Fitting an antibody to an excisionase-family DNA-binding domain

A protein surface that mixes oily side chains, exposed backbone and charged groups sets its partner a difficult problem: the first must be covered without leaving the others short of hydrogen bonds. The site in this case was such a mixture, assembled from helices, strands and loops on an excisionase-family DNA-binding domain protein from Turicibacter. The binder was an antibody Fv, made of heavy and light variable domains. All structures and binding effects described here were computed, and none was tested by experiment.

Target sequence: MAKVEVAVKDKKLITLDEAAALLNTSVPTVRKLANVGLIPFLRLGTGIRIKMIDLDGFCEGLTYKKFDLDTLEIIDLLPTDISA

Starting antibody: VH: EVQLVESGAEVKKPGASVKVSCKASGYTFDYYFIHWVRQAPGQRLEWMGWIGTDGISKKYSQKFQDRVTITRDTSASTAYMELSSLRSEDTAIYYCARSNGFFGFYSGGSGSPYEFYWGQGTLVTVSS VL: QSALTQPASVSGSPGQSITISCTGTSSDVRNLNYVSWFQQHPGKAPKLMLYDVSKRASGVSSRFSGSKSGNTASLTISGLQAEDEADYYCSSITSSITLVFGGGTKLTVL

Predicted starting complex, target first:
């Protein structure tokens, strides 16, 4: 009998689906980020979970960077990369 | 308690291959990366490569990429490093190490502590 | 081929403080966004001492501290003890998500 709904943004542990939604990307992409060690994960029972604080840390880590998912490289963005 | 038990010392001839195993216990093998690092006698540490949790994601040092293959077998909780075309300069202690990834290396915001635990090493001697 | 430069050796007397430097010299690691330090006694495997520049690994004495300024990270050992005599390696992670070690520094306690 689950009586309390919690918005995803307020959860302490989130699923891969929820992480993908929060990052505006796909579950396969989140799984790859975990598999290359950029987002830590844990298991609660049989389910894989991500701590929200670790998702936030991932986002902070990519500020002014791009991550190439095919080559597994993190590249600093130049100031001119964001000019209109 | 985390334990990484490497296979025993090996003596090889130039041109042969060696495959060192690294068996993990005391933790869930599936959640940790395995690195391979070697150290020739009296020399510095040299990183050789890592293999991710899916057994597919991996990176090799450019120095070794043509000769090294890193694999893992989740059912056996074991990682392997195979180095081919051995030379006398490959005489070294080969360490496996496990880490919980690279998270937080671009920020100070991660709440999870970094872990990096080493096996006790495998001596590989290459001599004619 | 180390992109991280360390002094070959440092020395100190018991009770003193010493500092070991680690300088990023290539564009790949010069920002030192993430630095770890490893201690290695002769004949032993290395042990993680510090990570993320200044955070101590579990069980590591508060005598070990770390800092970074510009492209140079520093490991400081206060209250130097004989058992601190060892080799010390800094490490960082490249933009290609590969690991790099410095050349190592031999600490002698006189």
């Amino acid at each position: 009998m689950a009586k309390v709904e919690v918005a995803v943004k307020d959860k302490k542990l989130i699923t891969l689906d929820e992480a993908a939604a929060l990052l505006n990307t796909s579950v396969p992409t989140v799984r790859k980020l975990a598999n290359v060690g950029l987002i830590p994960f844990l298991r609660l029972g049989t389910g894989i979970r991500i701590k929200m604080i670790d998702l936030d840390g991932f986002c902070e880590g990519l500020t002014y960077k791009k991550f190439d998912l095919d080559t597994l490289e993190i590249i600093d963005l130049l100031p001119t990369d964001i000019s209109a | 308690e985390v334990q990484l038990v490497e296979s025993g010392a090996e003596v090889k001839k130039p041109g042969a291959s060696v495959k060192v195993s690294c068996k993990a216990s005391g933790y869930t093998f599936d959640y940790y990366f395995i690195h391979w690092v070697r150290q020739a006698p009296g020399q510095r540490l040299e990183w050789m490569g890592w293999i991710g949790t899916d057994g597919i994601s991996k990176k090799y040092s450019q120095k070794f990429q043509d000769r090294v293959t890193i694999t893992r077998d989740t059912s056996a909780s074991t990682a392997y490093m195979e180095l081919s075309s051995l030379r006398s300069e490959d005489t070294a202690i080969y360490y496996c190490a496990r880490s919980n990834g690279f998270f937080g290396f671009y920020s100070g915001g991660s709440g999870s502590p970094y872990e990096f635990y080493w096996g006790q090493g495998t001596l590989v001697t290459v001599s004619s | 081929q180390s992109a991280l430069t360390q002094p070959a050796s440092v020395s100190g007397s018991p009770g003193q403080s010493i500092t070991i430097s680690c300088t990023g010299t290539s564009s790949d690691v010069r920002n030192l966004n993430y630095v770890s330090w490893f201690q290695q006694h002769p004949g032993k495997a290395p042990k993680l001492m510090l990570y993320d520049v200044s955070k101590r690994a579990s069980g590591v004495s508060s005598r070990f501290s770390g800092s970074k300024s510009g492209n140079t990270a520093s490991l400081t050992i206060s209250g130097l003890q004989a058992e601190d005599e060892a080799d010390y390696y800094c490490s960082s992670i490249t933009s290609s998500i590969t690991l790099v070690f410095g050349g190592g520094t031999k600490l002698t306690v006189l």

Residues were numbered sequentially along each chain, without an antibody numbering scheme. In the starting model, heavy CDR-H1 and CDR-H2 gathered around target Asn35 and Val36. The long CDR-H3 bonded to the backbone of target Gly37 and reached the helix bearing target Asp54, while light CDR-L3 lay against target Phe67 and Ile74. Each trial applied one or more swaps to the best design so far, called the incumbent.

The first trial was heavy F33I + Y106L. Phe33, in CDR-H1, had rested on target Asn35, Val36 and Gly37, and Tyr106, in CDR-H3, on target Ile74. With this pair, predicted binding came out stronger than for the starting design, and the variant became the incumbent. Ile33 kept the contacts with Val36 and Gly37. Leu106 settled against target Leu38, Phe58 and Gly61 and made a backbone hydrogen bond to Gly61. Aliphatic side chains may have suited these largely nonpolar surfaces, though neither swap could be credited alone.

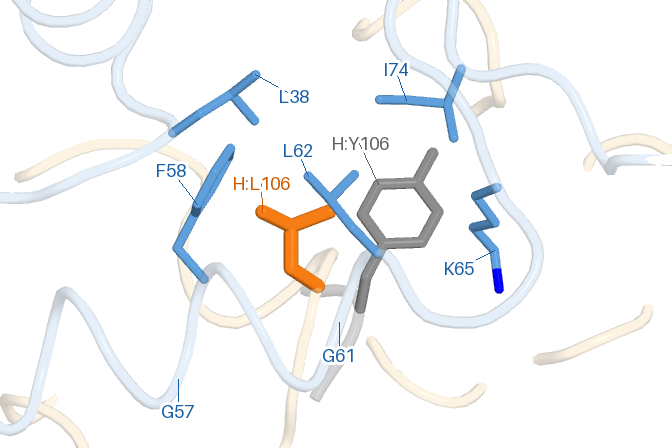
Heavy Y106L near target Leu38, Phe58, Gly61 and Ile74, with the old side chain gray, the new one orange and target residues blue. These views use one predicted model apiece and draw its polar contacts as dashes; the text goes by what most predictions agree on, which may be fewer bonds.

Heavy G52S replaced a CDR-H2 glycine that had only grazed target Asn35. For this variant, predicted affinity rose relative to the incumbent, and the swap was carried forward. Ser52 made contact with target Val36, and nearby heavy Asp54 gained a hydrogen bond to Asn35. A small side chain probably filled spare room and steadied the loop beside this target helix.

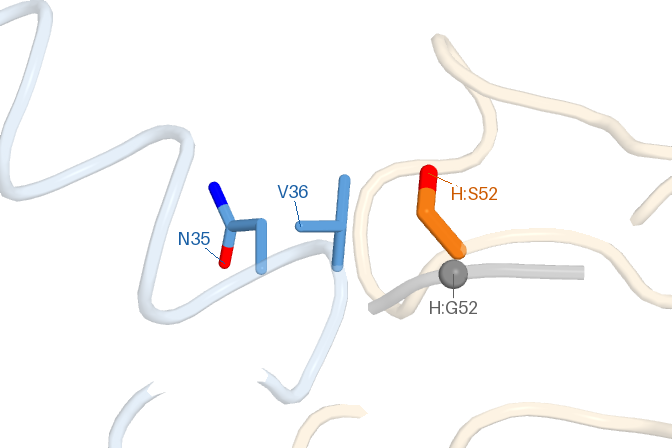
Heavy G52S beside target Asn35 and Val36.

Next door, heavy T53Y removed a threonine that had lain against target Asn35 and hydrogen-bonded to both its side chain and its backbone. Modelled binding of this variant was weaker than that of the incumbent. Tyr53 spread over target Ala34, Asn35 and Phe41 but kept only the bond between the two backbones, and polar links to target Glu73 disappeared elsewhere. The extra surface apparently did not make up for a hydroxyl held close to the main chain.

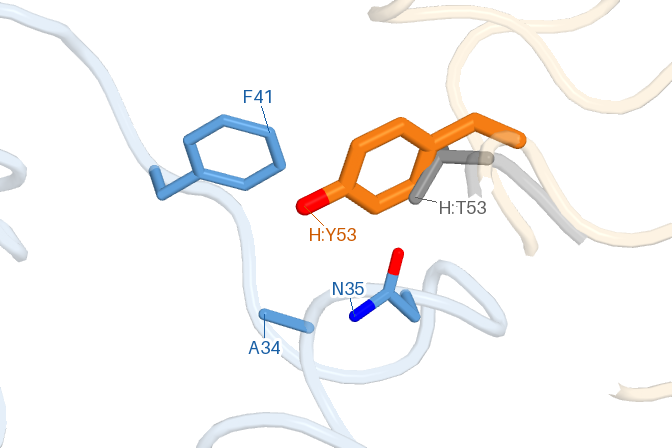
Heavy T53Y with target Ala34, Asn35 and Phe41.

Heavy G101S altered a CDR-H3 glycine that had scarcely reached target Gly37. Following the swap, the target was predicted to be bound less well than by the incumbent. Ser101 pressed against Gly37, while farther along the loop heavy Gly111 lost its backbone hydrogen bond to target Asp54. The loop may have needed the compactness or torsional freedom of glycine at this point.

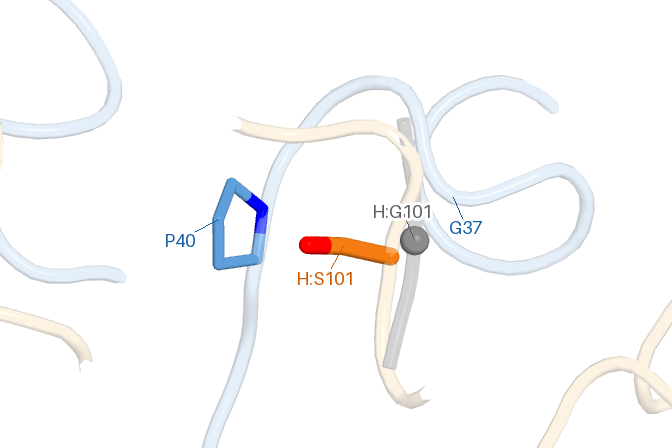
Heavy G101S near target Gly37 and Pro40.

Heavy S52L enlarged the serine that sat against target Val36. With leucine there, computed binding came out far weaker than for the incumbent. Leu52 still touched Val36, but the antibody shifted, pulling heavy Ile33 and Trp50 off that valine and heavy Tyr31 off target Arg43. Although leucine matched valine chemically, it seemed too large for the space and displaced its own neighbors.

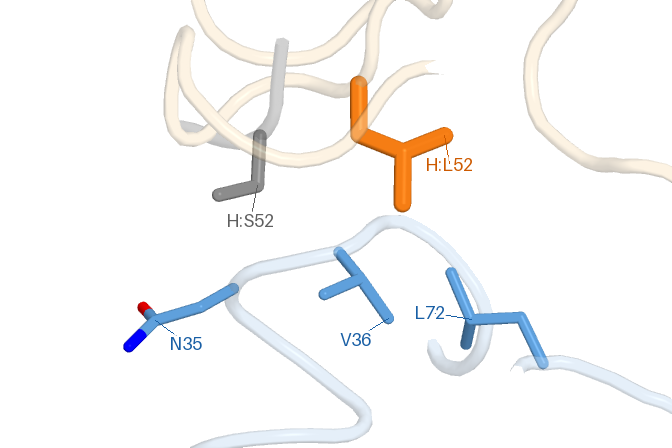
Heavy S52L with target Asn35, Val36 and Leu72.

Heavy S110R + light I97D introduced two charges. Ser110, in CDR-H3, had hydrogen-bonded to target Asp54, and Ile97, in CDR-L3, had nestled among target Leu38, Phe67, Leu72 and Ile74. Predicted affinity fell far below that of the incumbent. In a shifted pose, Arg110 touched target Ile53 and formed a salt bridge with Glu60, while Asp97 lay against target Glu73 and bonded to the Ile74 backbone. Withdrawing a hydrophobic side chain from its cluster and setting one acid beside another was plausibly costly, but the arginine could have shared the blame.

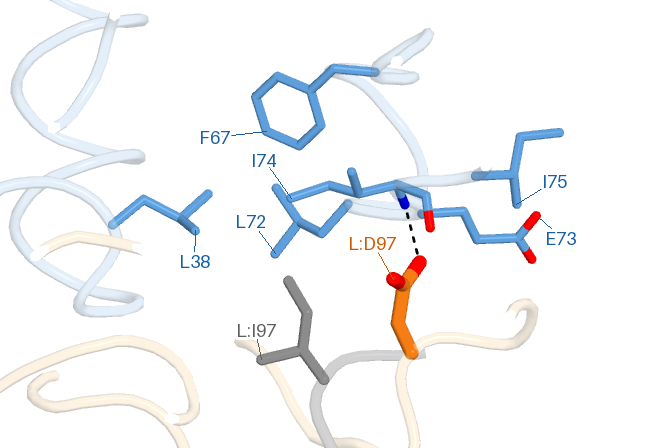
Light I97D among target Leu38, Phe67, Leu72, Glu73 and Ile74.

Heavy D54G removed the CDR-H2 aspartate that had touched target Asn35 and hydrogen-bonded to it. This variant's modelled binding was much weaker than the incumbent's. Gly54 made no lasting contact, and heavy Thr53 also lost its packing against Asn35. A carboxylate is a good acceptor for an asparagine amide, and its removal probably loosened this whole turn.

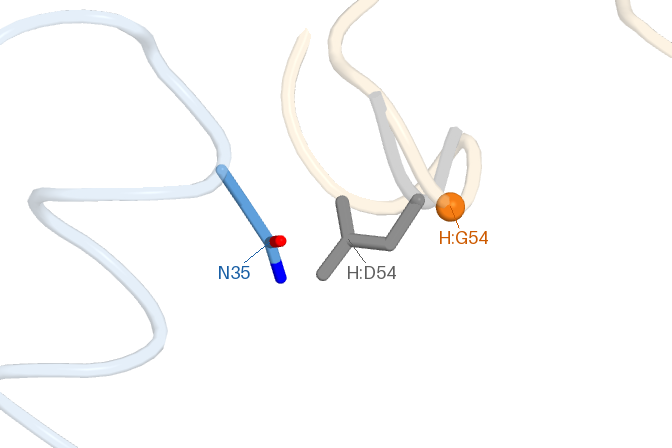
Heavy D54G opposite target Asn35.

Heavy S52R placed a long, charged side chain where serine had met target Val36. After this swap, the target was expected to be bound far worse than by the incumbent. No reliable arrangement of the complex emerged, so new contacts could not be assigned. Together with the leucine result, this suggested room for serine and little more.

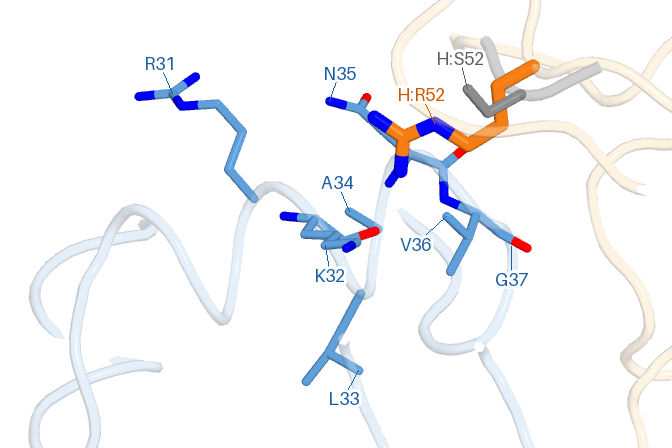
Heavy S52R, laid onto the earlier design's pose, near target Lys32, Asn35 and Val36.

Heavy Y31D exchanged a CDR-H1 tyrosine that had leaned on target Phe41 and Arg43. With the aspartate, predicted binding came out stronger, and this design became the incumbent. Asp31 preserved both contacts and added a salt bridge to Arg43, with no other changes noted at the interface. The gain most likely came from giving the arginine a complementary charge.

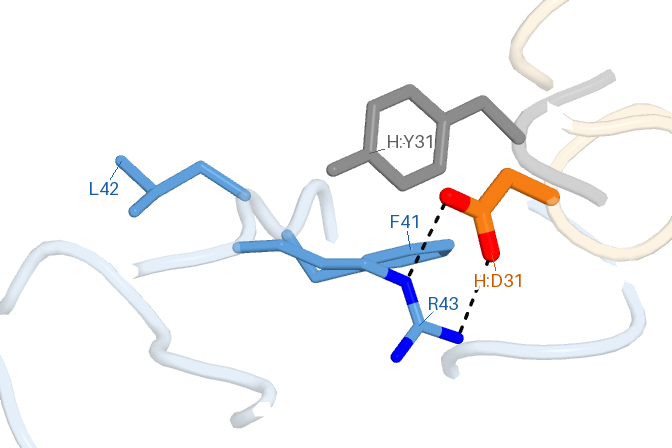
Heavy Y31D beside target Phe41 and Arg43.

Light I97M changed the isoleucine that, in the new incumbent, touched target Leu38, Phe67 and Leu72. Predicted affinity stayed about level, and the swap was not kept. Met97 met the same three residues. Heavy Phe102 gained contact with target Val36, while links to target Glu73 and the backbone bond from heavy Phe103 to target Gly37 lapsed. The cluster seemed to accept either shape of hydrophobic side chain.

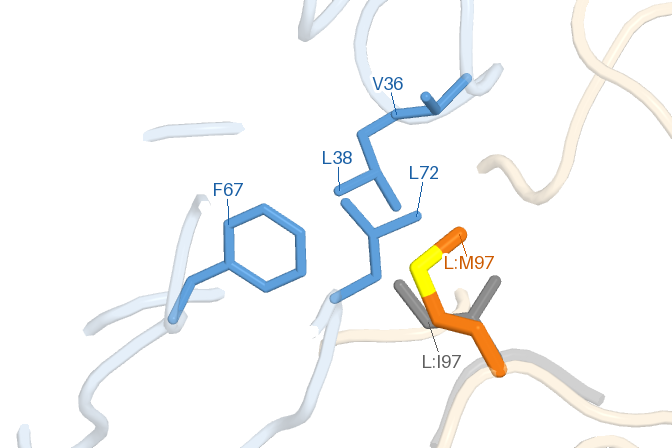
Light I97M among target Val36, Leu38, Phe67 and Leu72.

Heavy D54Y put an aromatic ring in place of the aspartate bonded to target Asn35. Computed binding of this variant was far weaker than that of the incumbent. Tyr54 hydrogen-bonded to target Arg43 instead, heavy Ile56 came against Asn35, and links to target Glu73 were lost. A new bond elsewhere was apparently no substitute for the one to the asparagine.

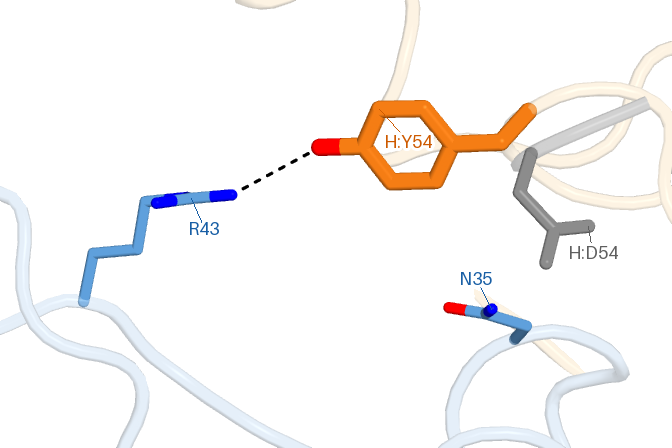
Heavy D54Y with target Asn35 and Arg43.

Heavy D54T replaced that same partner of target Asn35 with a small, neutral polar residue. Following this swap, the target was predicted to be bound worse than by the incumbent, though the drop was smaller than with glycine or tyrosine. Thr54 stayed against Asn35 without hydrogen-bonding to it, and heavy Phe103 lost its bond to target Gly37. The three replacements suggested that both the close fit and the hydrogen bond of aspartate mattered.

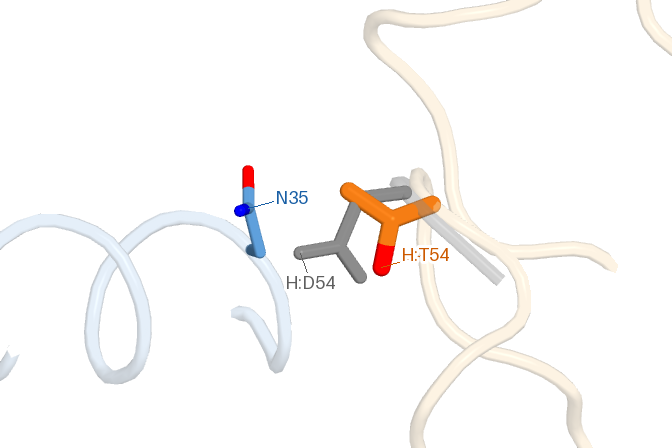
Heavy D54T against target Asn35.

Heavy F105G + light I97M removed a CDR-H3 ring from target Ile74 and again altered the isoleucine touching target Leu38, Phe67 and Leu72. With both swaps, modelled binding came out about equal to that of the incumbent, which stayed in place. Gly105 had no persistent contact, while Met97 kept the three partners and added target Val36. Since methionine alone had also made little difference, the Phe105 ring probably contributed little.

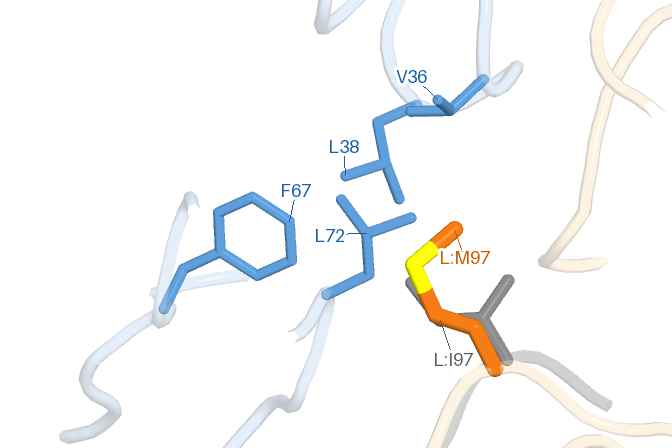
Light I97M, from the paired swap, with target Val36, Leu38, Phe67 and Leu72.

Heavy I33E put an acid where isoleucine had covered target Val36. Predicted affinity fell steeply relative to the incumbent. Glu33 merely brushed target Gly37, and the pose shifted, breaking bonds from heavy Lys59 to target Thr71 and Glu73 and from heavy Phe103 to Gly37. A carboxylate is costly to strip of water, and the valine offered it no compensating partner, which probably explained the loss.

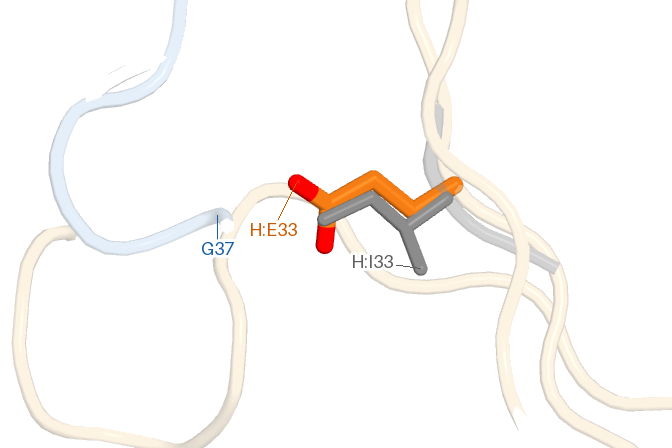
Heavy I33E near target Gly37, with the old binder laid onto the new pose.

Heavy G111S added a side chain to a CDR-H3 glycine whose backbone had bonded to target Asp54. This variant's predicted binding was on par with the incumbent's, and it was not adopted. Ser111 kept that bond and made others to target Lys51 and Asp54, but heavy Ser110 released Asp54 and heavy Lys59 lost its salt bridge to target Glu73. The gains and losses seemed to offset each other.

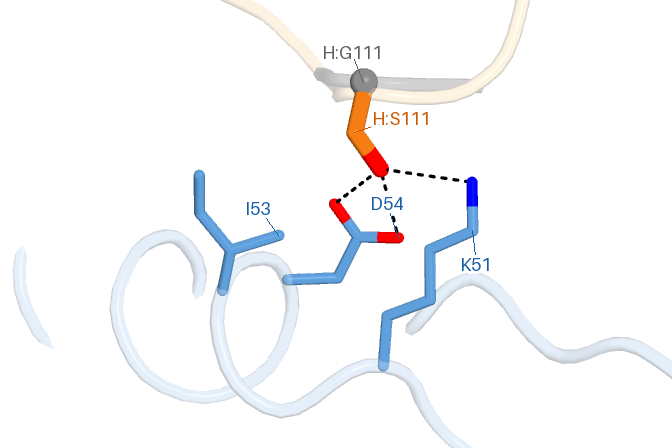
Heavy G111S near target Lys51, Ile53 and Asp54.

Heavy L106F + light A57P changed a leucine lying on target Phe58, Gly61, Leu62 and Ile74, along with a CDR-L2 alanine that had no steady contact. Following these swaps, the target was expected to be bound about as well as by the incumbent, which was retained. Phe106 extended to target Leu38 and Phe67, Pro57 remained clear of the target, and bonds to target Glu73 and Gly37 were lost elsewhere. The patch evidently had room for a ring, but wider coverage brought this pair no net benefit.

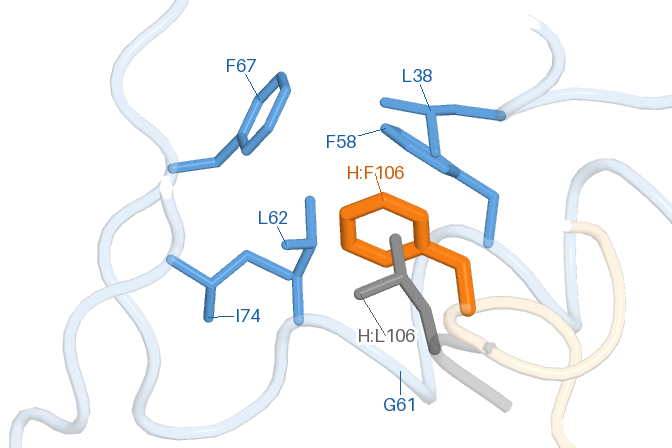
Heavy L106F among target Leu38, Phe58, Gly61, Leu62, Phe67 and Ile74.

Heavy I33L substituted an isomer for the isoleucine on target Val36. With leucine, computed binding came out about the same as for the incumbent, and isoleucine stayed. Leu33 held the valine contact and heavy Phe102 joined it, while heavy Phe103 lost its bond to target Gly37. Set against the glutamate result, this implied that nonpolar character mattered more than branching.

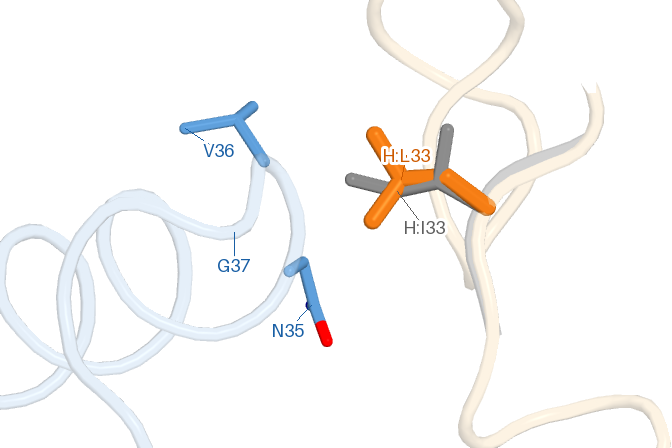
Heavy I33L beside target Asn35, Val36 and Gly37.

The best design overall carried heavy Y31D + F33I + G52S + Y106L, with the light chain unchanged. Its interface was modelled with confidence, and its predicted binding was far stronger than at the start.

Final antibody: VH: EVQLVESGAEVKKPGASVKVSCKASGYTFDDYIIHWVRQAPGQRLEWMGWISTDGISKKYSQKFQDRVTITRDTSASTAYMELSSLRSEDTAIYYCARSNGFFGFLSGGSGSPYEFYWGQGTLVTVSS VL: QSALTQPASVSGSPGQSITISCTGTSSDVRNLNYVSWFQQHPGKAPKLMLYDVSKRASGVSSRFSGSKSGNTASLTISGLQAEDEADYYCSSITSSITLVFGGGTKLTVL

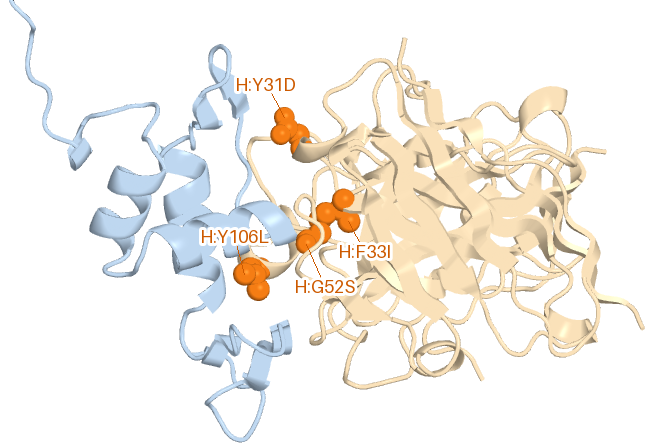
The whole final complex, with the target pale blue, the antibody pale orange and side chains that differ from the start shown as orange spheres.

The predictions favored a close fit around target Asn35 and Val36. Heavy Thr53 and Asp54 supplied short hydrogen-bonding side chains for the asparagine, while an aliphatic residue at heavy 33 and a small serine at heavy 52 joined heavy Trp50 on the valine. Aspartate was preferred to tyrosine at heavy 31, opposite target Arg43, and glycine to serine at heavy 101, beside target Gly37. The nonpolar surface formed by target Leu38, Phe58, Leu62, Phe67, Leu72 and Ile74 suited hydrophobic residues at heavy 106 and light 97, with some latitude in shape.

The models disfavored bulk at heavy 52 and 53, loss of the aspartate at heavy 54, an acid at heavy 33, and the pairing of heavy Arg110 with light Asp97. Added contact alone did not reliably improve predicted binding, and the favored side chains were those that matched the local chemistry while leaving their neighbors in place.